# Antibody swaps at a Blautia helix-turn-helix domain

The target is a helix-turn-helix domain-containing protein from Blautia, possibly represented here by a single domain.

Target sequence: MAKYKAQITEMDIEIIKKMAANDMNVTQTALGLNYHRNTVVYHLEKIERITGHNPYSFYGLVELISKFG

The binder is an antibody Fv with this starting sequence: VH: EVKLEESGGGLVQAGGSMKLSCVASGFTFSKHAFNWVRQSPEKGLEWVAEIWNKRNNYATHYAESVKGRFSISRDDSRSTVYLQMNNLRAEDTGIYYCTRDSIVNPLTMDYWGQGTSVTVSS VL: DIVLTQSPASLAVSPGQRATISCRPSESVTEDGVNFLNWFQQKPGQPPKLLIYAGSNLESGVPARFTGSGSGTDFSLNIHPMEEDDIAMYFCQQSISTSYTFGGGTKLEIK

Backbone model:
């Protein structure tokens, strides 16, 4: 758990929370952040690679929010 | 060795249909997203379509110029990407490349096939 | 769509000298400190080959004489020292938008 925190940025955490708030919808998440969709995709792929949890899925987001939320 | 091998190109009349295939080997196909990119002397390099992996619900996106006419698909069990092209036009003529997206560096076309030639005659 | 304007369209550079190719997106391709700008090399009869990703990162197996720099709407590919093996077309490409686009290309020749 501690090994992830140095690599996960505040923007990553904000994206995780917005994914949960937007029912795992990448486009809605990007609109809510005023970012391009592919910026959000870039961060979601990085988050999964670093943490091993799938931020596109319900169970993955539950794990991510409990760790970083 | 990473390999992407396109096939299915050739000569087709305007209004016709054609299906391209891209067979992949040397890497874990199911983890990657893929694209079709075409090239012509008149328009240069032009992205055509993308298809994402299972984790991203196999989401697809298309260039406006082909939307409604082209359909990208994949069969992970056969490590193959397809491009169904309908209602072909002269401006669809070009070399069609299959590309993969990098896992480590997302949104980066890190490997390209040799391409397959498509010629649309009037 | 984001238009990528490359300049010059063609240049000739003496071996050992510096070649500089510009790419100017019509809107910023940098977001949250990430540059969504790639560079490709294409030699005759071959597919494009990735050189630089995310503005400045060198792809594995690409010689260190290739350097990418810039951000936002102003990017450069620098080749120093220029070698005959570098004769090719060079394209920039943005990946911030799902309607990915490429620059028109720059033809690099030996002077």
């Amino acid at each position: 758990m501690a090994k992830y925190k140095a690599q996960i940025t505040e923007m990553d955490i904000e994206i995780i929370k917005k994914m949960a708030a937007n029912d795992m919808n990448v486009t809605q998440t990007a609109l809510g952040l005023n970012y391009h969709r592919n910026t959000v995709v870039y961060h979601l792929e990085k988050i999964e690679r670093i943490t091993g949890h799938n931020p596109y899925s319900f169970y993955g987001l539950v794990e991510l929010i409990s760790k970083f939320g | 060795e990473v390999k992407l091998e396109e096939s299915g190109g050739g000569l087709v009349q305007a209004g016709g249909s054609m299906k391209l295939s891209c067979v992949a080997s040397g890497f874990t196909f199911s983890k990657h997203a893929f694209n079709w990119v075409r090239q012509s002397p008149e328009k240069g390099l032009e992205w055509v379509a993308e298809i994402w992996n299972k984790r991203n619900n196999y989401a697809t996106h298309y260039a406006e110029s082909v939307k409604g006419r082209f359909s990208i698909s994949r069969d992970d069990s056969r490590s193959t990407v397809y491009l169904q092209m309908n209602n072909l036009r002269a401006e669809d003529t070009g070399i069609y490349y299959c590309t993969r997206d990098s896992i480590v560096n997302p949104l980066t076309m890190d490997y390209w096939g040799q391409g397959t030639s498509v010629t649309v005659s009037s | 769509d984001i238009v990528l304007t490359q300049s010059p369209a063609s240049l000739a550079v003496s071996p050992g000298q510096r070649a500089t190719i510009s790419c100017r997106p019509s809107e910023s391709v940098t977001e949250d400190g990430v540059n969504f700008l790639n560079w490709f090399q294409q030699k005759p009869g071959q597919p494009p080959k990735l050189l630089i990703y995310a503005g400045s990162n060198l792809e594995s197996g690409v010689p260190a004489r290739f350097t990418g720099s810039g951000s936002g709407t102003d990017f450069s590919l620098n080749i120093h020292p220029m070698e005959e093996d570098d004769i090719a077309m060079y394209f920039c490409q943005q990946s911030i938008s799902t309607s990915y686009t490429f620059g028109g290309g720059t033809k690099l020749e030996i002077k």

The site centres on the target's helical stretch from Arg37 to Arg49 and the preceding loop residues Tyr35 and His36, with Met11 and Tyr56 on its flanks. Binder residues always carry VH or VL and are numbered sequentially along each chain; unprefixed residues are the target's. Every structure and binding change described here comes from a prediction model, and none is measured. Each trial is compared with the parent sequence, the best design up to that point.

## Trial 1: VH asparagine 56 to leucine, VH isoleucine 103 to phenylalanine

With these swaps, predicted affinity rises, and the variant becomes the parent sequence. In CDR-H2, VH Asn56 only grazes Glu45 and Tyr56, whereas leucine rests against Tyr56, plausibly a better nonpolar match for its ring. VH Phe103 brushes Arg49, where isoleucine has no steady contact. Either swap could be responsible.

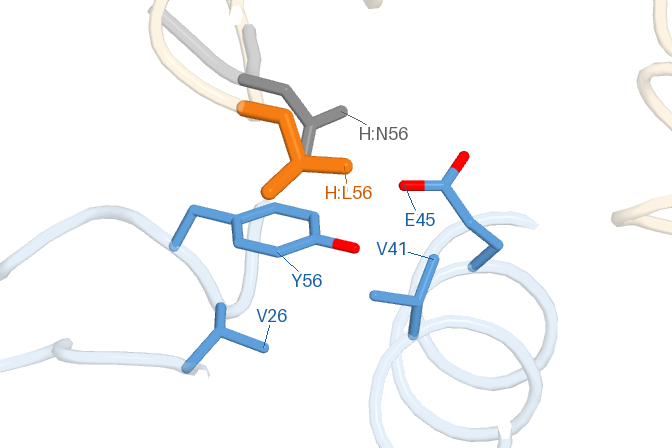
VH asparagine 56 to leucine near Val41, Glu45 and Tyr56, with the old side chain gray, the new one orange and target residues blue. Here and below, any dashes link polar atoms that lie close in one sampled model; some don't hold up in repeat predictions, and the text doesn't count them.

## Trial 2: VH leucine 56 to isoleucine, VL phenylalanine 36 to tryptophan

This variant is far less likely to bind, by the model, which cannot place it reliably. In the parent sequence, VH Leu56 meets Tyr56 and VL Phe36 lies against Thr39 and Tyr42. Altered branching or a larger ring might spoil these fits.

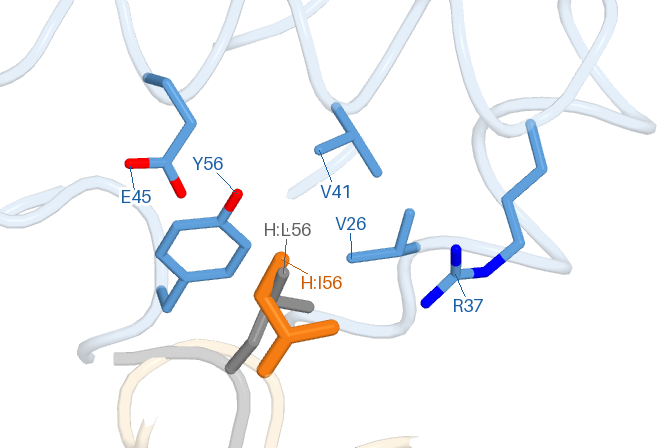
VH leucine 56 to isoleucine near Val26, Val41 and Tyr56.

## Trial 3: VL serine 95 to asparagine, VL serine 97 to tryptophan

The two CDR-L3 swaps are expected to hurt badly. Both positions keep their backbone hydrogen bonds to Asn38, and tryptophan adds contact with His36. However, VH Trp52 leaves Glu45, and VH Arg55 stops packing against Glu48 and Asn54. The extra bulk may shift the whole antibody.

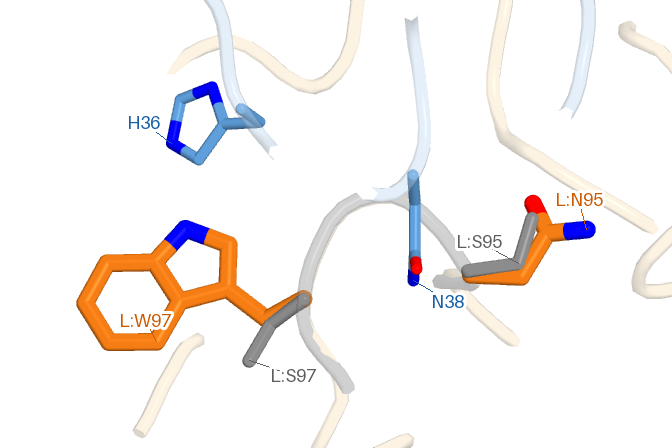
VL serine 95 to asparagine and serine 97 to tryptophan beside His36 and Asn38.

## Trial 4: VH leucine 56 to methionine, VL isoleucine 96 to valine

Predicted affinity falls with this pair. VH Met56 still meets Tyr56, and VL Val96 still meets His36. VL Thr98 gains contact with Arg37 while VH Trp52 loses Glu45, but these small changes do not clearly explain the decline.

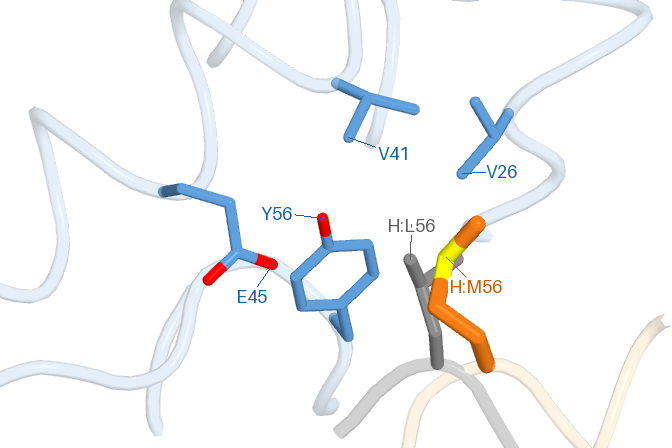
VH leucine 56 to methionine near Val41, Glu45 and Tyr56.

## Trial 5: VH leucine 56 to phenylalanine, VL glutamate 31 to glycine

Together these swaps sharply lower predicted affinity and leave no dependable pose. VL Glu31, in CDR-L1, normally packs against Tyr35 and hydrogen-bonds to Thr39 and to both the side chain and backbone of His36. Glycine cannot supply that network, though the larger ring at VH 56 may also contribute.

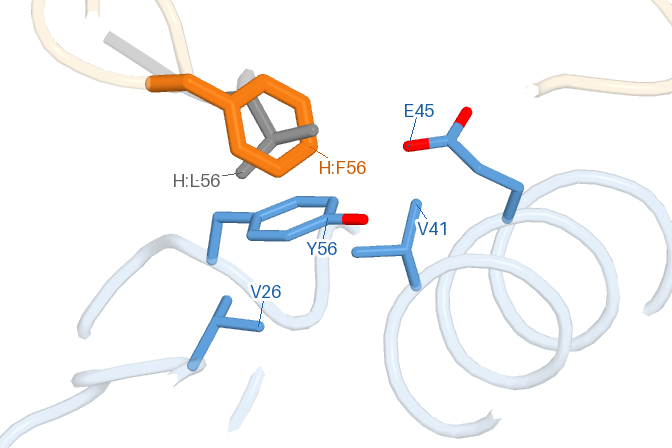
VH leucine 56 to phenylalanine near Val41, Glu45 and Tyr56.

## Trial 6: VH leucine 107 to proline, VL aspartate 32 to alanine

The combination is expected to hurt. In CDR-H3, VH Pro107 keeps the leucine's contact with Asn38 but loses Tyr42. VL Ala32 still touches Met11 and Tyr35, and trades the aspartate's hydrogen bond to His43 for packing. VH Trp52 and VH His61 gain Arg37 while CDR-H2 loses contacts with Glu45, Glu48 and Asn54, suggesting a shifted pose.

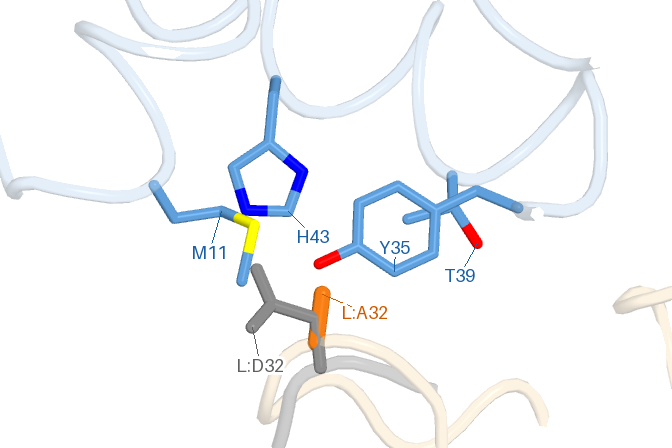
VL aspartate 32 to alanine beside Met11, Tyr35 and His43.

## Trial 7: VH glutamate 50 to arginine, VH leucine 56 to glutamate

These charge changes make the antibody much less likely to bind, by the model, and its placement becomes uncertain. VH Glu50 has no steady target contact, so the effect of reversing its charge is unclear. VH Glu56 would replace nonpolar packing on Tyr56 with a carboxylate near Glu45, possibly causing repulsion.

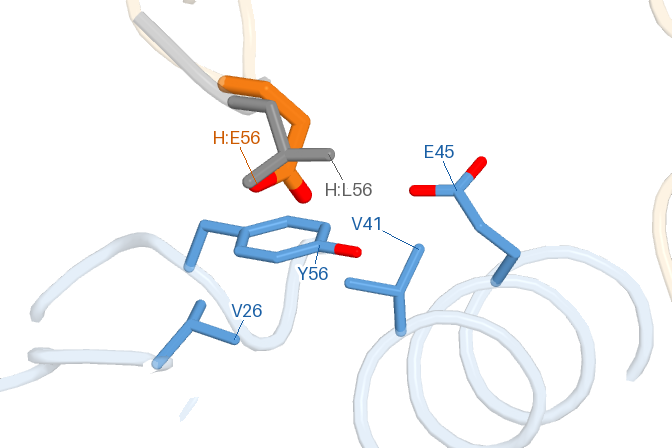
VH leucine 56 to glutamate, laid onto the parent sequence's pose, near Glu45 and Tyr56.

## Trial 8: VH leucine 107 to isoleucine, VL aspartate 32 to arginine

Here predicted affinity falls. VH Ile107 retains Asn38 but exchanges Tyr42 for Val41. VL Arg32 keeps Met11 and Tyr35 without the hydrogen bond to His43. The CDR-H2 losses of trial 6 recur, and since both trials also give up Tyr42 at VH 107, leucine may help seat the loops.

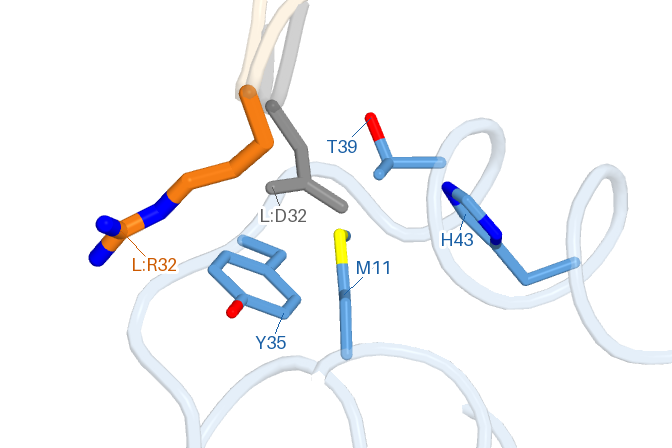
VL aspartate 32 to arginine beside Met11, Tyr35 and His43.

## Trial 9: VH arginine 55 to lysine, VH leucine 56 to tyrosine

These neighbouring swaps are expected to hurt. VH Lys55 keeps the arginine's salt bridge to Glu45 and adds one to Glu48, while VH Tyr56 gains Val41 and hydrogen-bonds to Glu45 and the target's Tyr56. Yet VH Trp52 loses Glu45, VH Pro106 loses Lys46 and VH Leu107 loses Tyr42. The local gains seem to cost packing along the helix.

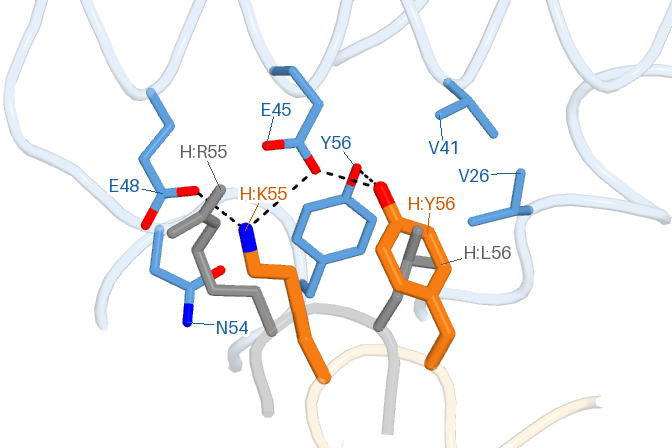
VH arginine 55 to lysine and leucine 56 to tyrosine near Glu45, Glu48 and Tyr56.

## Trial 10: VH proline 106 to phenylalanine, VL glutamate 31 to glycine

Predicted affinity drops steeply with these swaps, and no convincing complex forms in the model. VH Pro106 normally sits against Tyr42, Glu45 and Lys46, where phenylalanine may be too large. The loss of the VL Glu31 hydrogen bonds is shared with trial 5, which implicates it without isolating it.

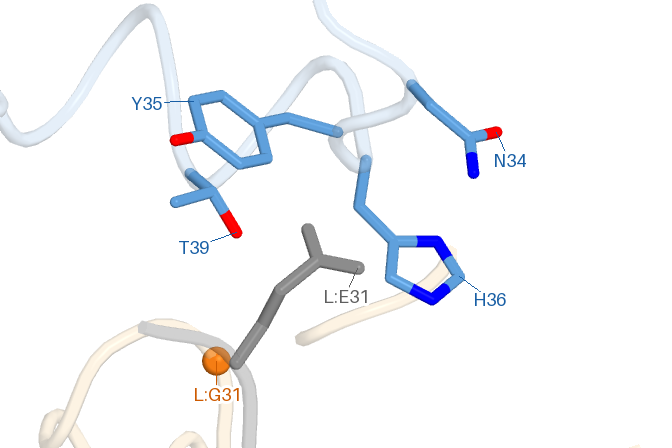
VL glutamate 31 to glycine beside Tyr35, His36 and Thr39.

## Trial 11: VH valine 104 to aspartate, VL aspartate 32 to alanine

This pair is expected to help, and both swaps enter the parent sequence. VH Asp104 keeps the backbone hydrogen bond to Lys46 but loses the valine's packing on Arg49. Its charge may suit these basic residues, although no salt bridge appears. VL Ala32 retains Met11 and Tyr35 and now bonds to His43 through its backbone. The same alanine features in trial 6, so the accompanying swap evidently matters.

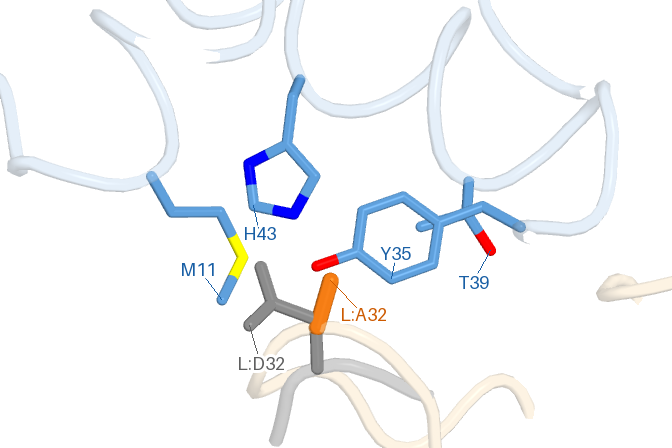
VL aspartate 32 to alanine beside Met11, Tyr35 and His43.

## Trial 12: VH tryptophan 52 to arginine, VL threonine 98 to aspartate

With both swaps the antibody is more likely to bind, by the model, and they are carried forward. VH Arg52 gives up the tryptophan's packing on Val41 and Glu45 for a hydrogen bond to Asn38. VL Asp98 forms a salt bridge with Arg37, where threonine only grazes Asn38. These polar links apparently outweigh both the lost packing and a broken salt bridge between VH Arg55 and Glu45.

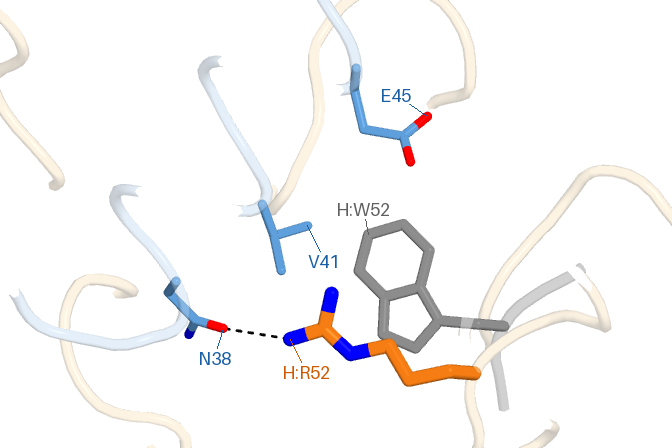
VH tryptophan 52 to arginine near Asn38, Val41 and Glu45.

## Trial 13: VH phenylalanine 103 to leucine, VL alanine 32 to tyrosine

Predicted affinity falls for this variant. VL Tyr32 keeps the alanine's contacts, adds packing on Ile15 and Thr39, and hydrogen-bonds to Glu14 and the Met11 backbone. VH Leu103 loses the phenylalanine's backbone hydrogen bond to Arg49. That loss may dominate, or the tyrosine may crowd its surroundings.

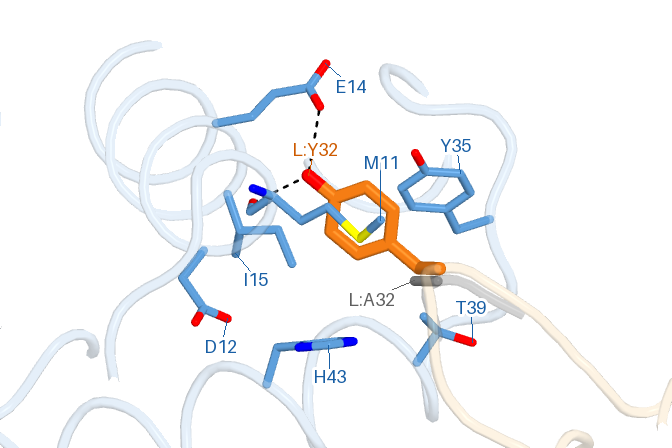
VL alanine 32 to tyrosine among Met11, Glu14, Ile15, Tyr35 and His43.

## Trial 14: VH proline 106 to asparagine, VL isoleucine 96 to arginine

These swaps are expected to hurt severely. VH Asn106 keeps Tyr42 but loses Glu45, and VL Arg96 trades packing on His36 for a backbone hydrogen bond. VL Glu31 loses its bond to the His36 side chain, and VH Arg52 approaches the like-charged Arg37. Both changes probably count against the variant, although VH Arg55 regains its Glu45 salt bridge.

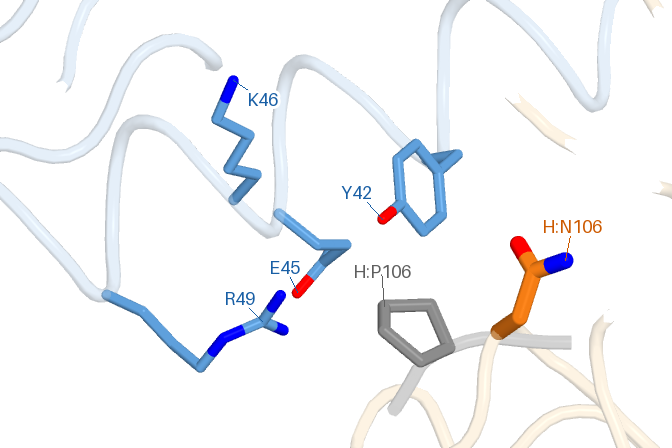
VH proline 106 to asparagine near Tyr42, Glu45 and Lys46.

## Trial 15: VL isoleucine 96 to glycine, VL serine 97 to asparagine

The resulting antibody is less likely to bind, by the model. VL Gly96 scarcely reaches His36, and VL Asn97 loses the backbone hydrogen bond to Asn38. Again VL Glu31 releases the His36 side chain and VH Arg52 nears Arg37, suggesting that CDR-L3 helps position its neighbours.

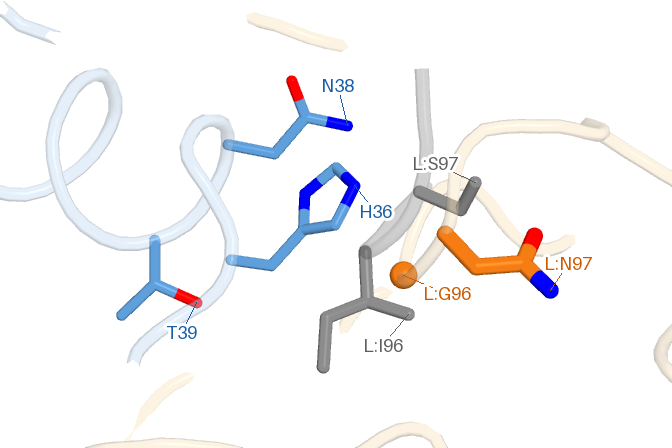
VL isoleucine 96 to glycine and serine 97 to asparagine beside His36 and Asn38.

## Trial 16: VH arginine 52 to threonine, VL valine 34 to leucine

This pairing lowers predicted affinity. VH Thr52, probably too short to reach Asn38, loses that hydrogen bond and only brushes Arg37. VL Leu34 meets Tyr42 just as valine does. Salt bridges appear from VH Glu50 to Arg37 and VH Arg55 to Glu45, but VH Leu56 leaves Tyr56 and VH Phe103 loses its bond to Arg49.

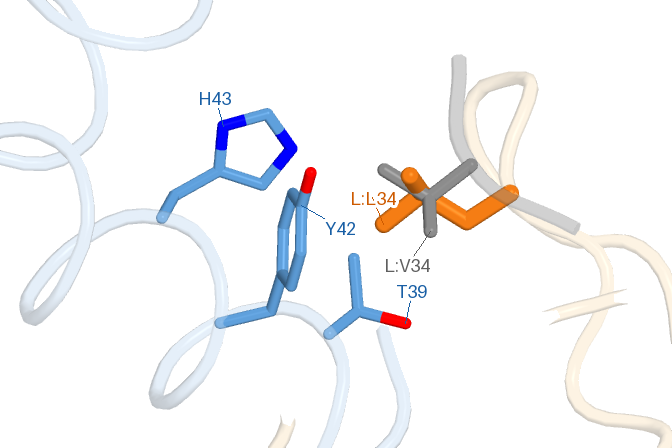
VL valine 34 to leucine near Thr39, Tyr42 and His43.

## Trial 17: VH arginine 55 to threonine, VL glutamate 31 to threonine

The two threonines are expected to hurt greatly, and the model finds no trustworthy pose. VH Arg55 normally pairs with Glu48 and packs against Asn54 and Tyr56, while VL Glu31 holds His36 and Thr39. Short, neutral side chains probably cannot maintain these anchors at opposite ends of the helix.

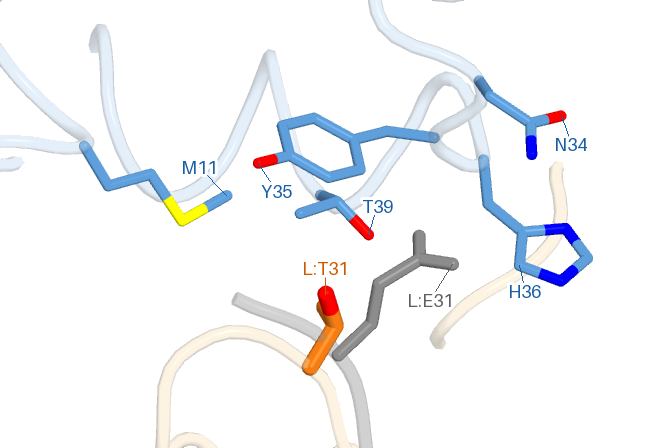
VL glutamate 31 to threonine beside Tyr35, His36 and Thr39.

## Trial 18: VH aspartate 104 to leucine, VL alanine 32 to leucine

With these leucines, predicted affinity falls. VH Leu104 drops the negative charge, and its backbone hydrogen bond moves from Lys46 to Arg49. VL Leu32 adds contact with Thr39 but loses the backbone bond to His43. The added nonpolar surface seems a poor exchange for these polar features.

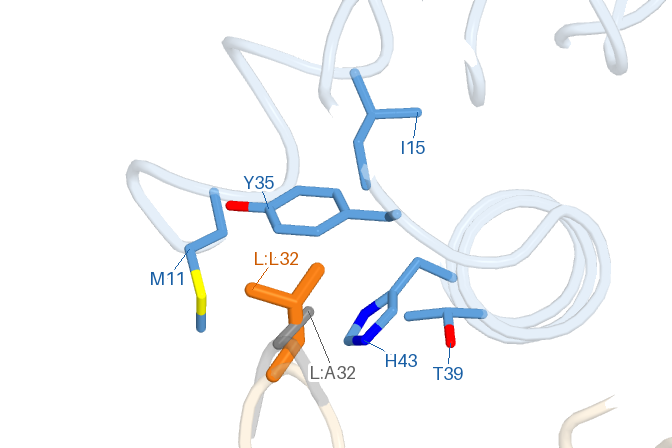
VL alanine 32 to leucine among Met11, Tyr35, Thr39 and His43.

## The final design

The best design is that of trial 12, which has a confidently modelled interface and is far more likely to bind than the starting antibody, by the model. It carries VH Arg52, VH Leu56, VH Phe103, VH Asp104, VL Ala32 and VL Asp98.

Final sequence: VH: EVKLEESGGGLVQAGGSMKLSCVASGFTFSKHAFNWVRQSPEKGLEWVAEIRNKRLNYATHYAESVKGRFSISRDDSRSTVYLQMNNLRAEDTGIYYCTRDSFDNPLTMDYWGQGTSVTVSS VL: DIVLTQSPASLAVSPGQRATISCRPSESVTEAGVNFLNWFQQKPGQPPKLLIYAGSNLESGVPARFTGSGSGTDFSLNIHPMEEDDIAMYFCQQSISDSYTFGGGTKLEIK

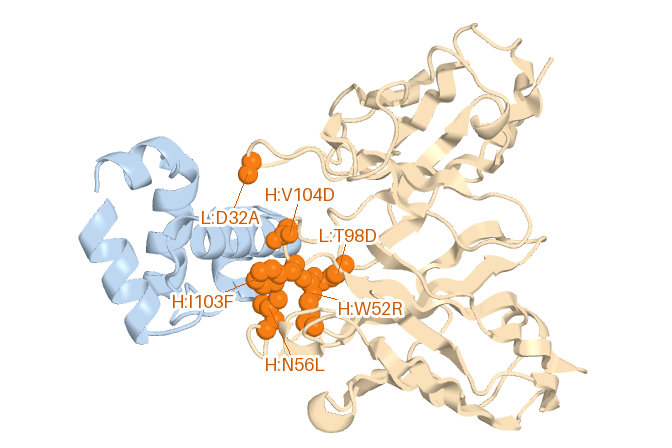
The final complex, with the target pale blue, the binder pale orange and side chains that differ from the start as orange spheres.

## What the target wants from a binder

Because the swaps come in pairs, preferences at single positions remain inferences. Around the start of the helix, the predictions favor polar anchors: VL Glu31 for His36 and Thr39, an acid at VL 98 for Arg37, and a long hydrogen-bond donor at VH 52 for Asn38. Serines at VL 95 and VL 97 also hold Asn38 through their backbones, while VL Ile96 covers His36.

Along the helix, they favor nonpolar packing, with VL Val34, VL Phe36 and VH Pro106 around Tyr42, VH Leu107 on Asn38, and VH Leu56 against Val41 and Tyr56. At the far end, VH Arg55 complements Glu48, and VH Phe103 and VH Asp104 make backbone bonds to Arg49 and Lys46. A small alanine at VL 32 suffices beside Met11, Tyr35 and His43.

The predictions argue against shortening VL Glu31, replacing VH Leu56 or VH Pro106, and enlarging VL Ala32 or the CDR-L3 serines. Extra contacts at one position repeatedly fail to raise predicted affinity when established contacts elsewhere are lost.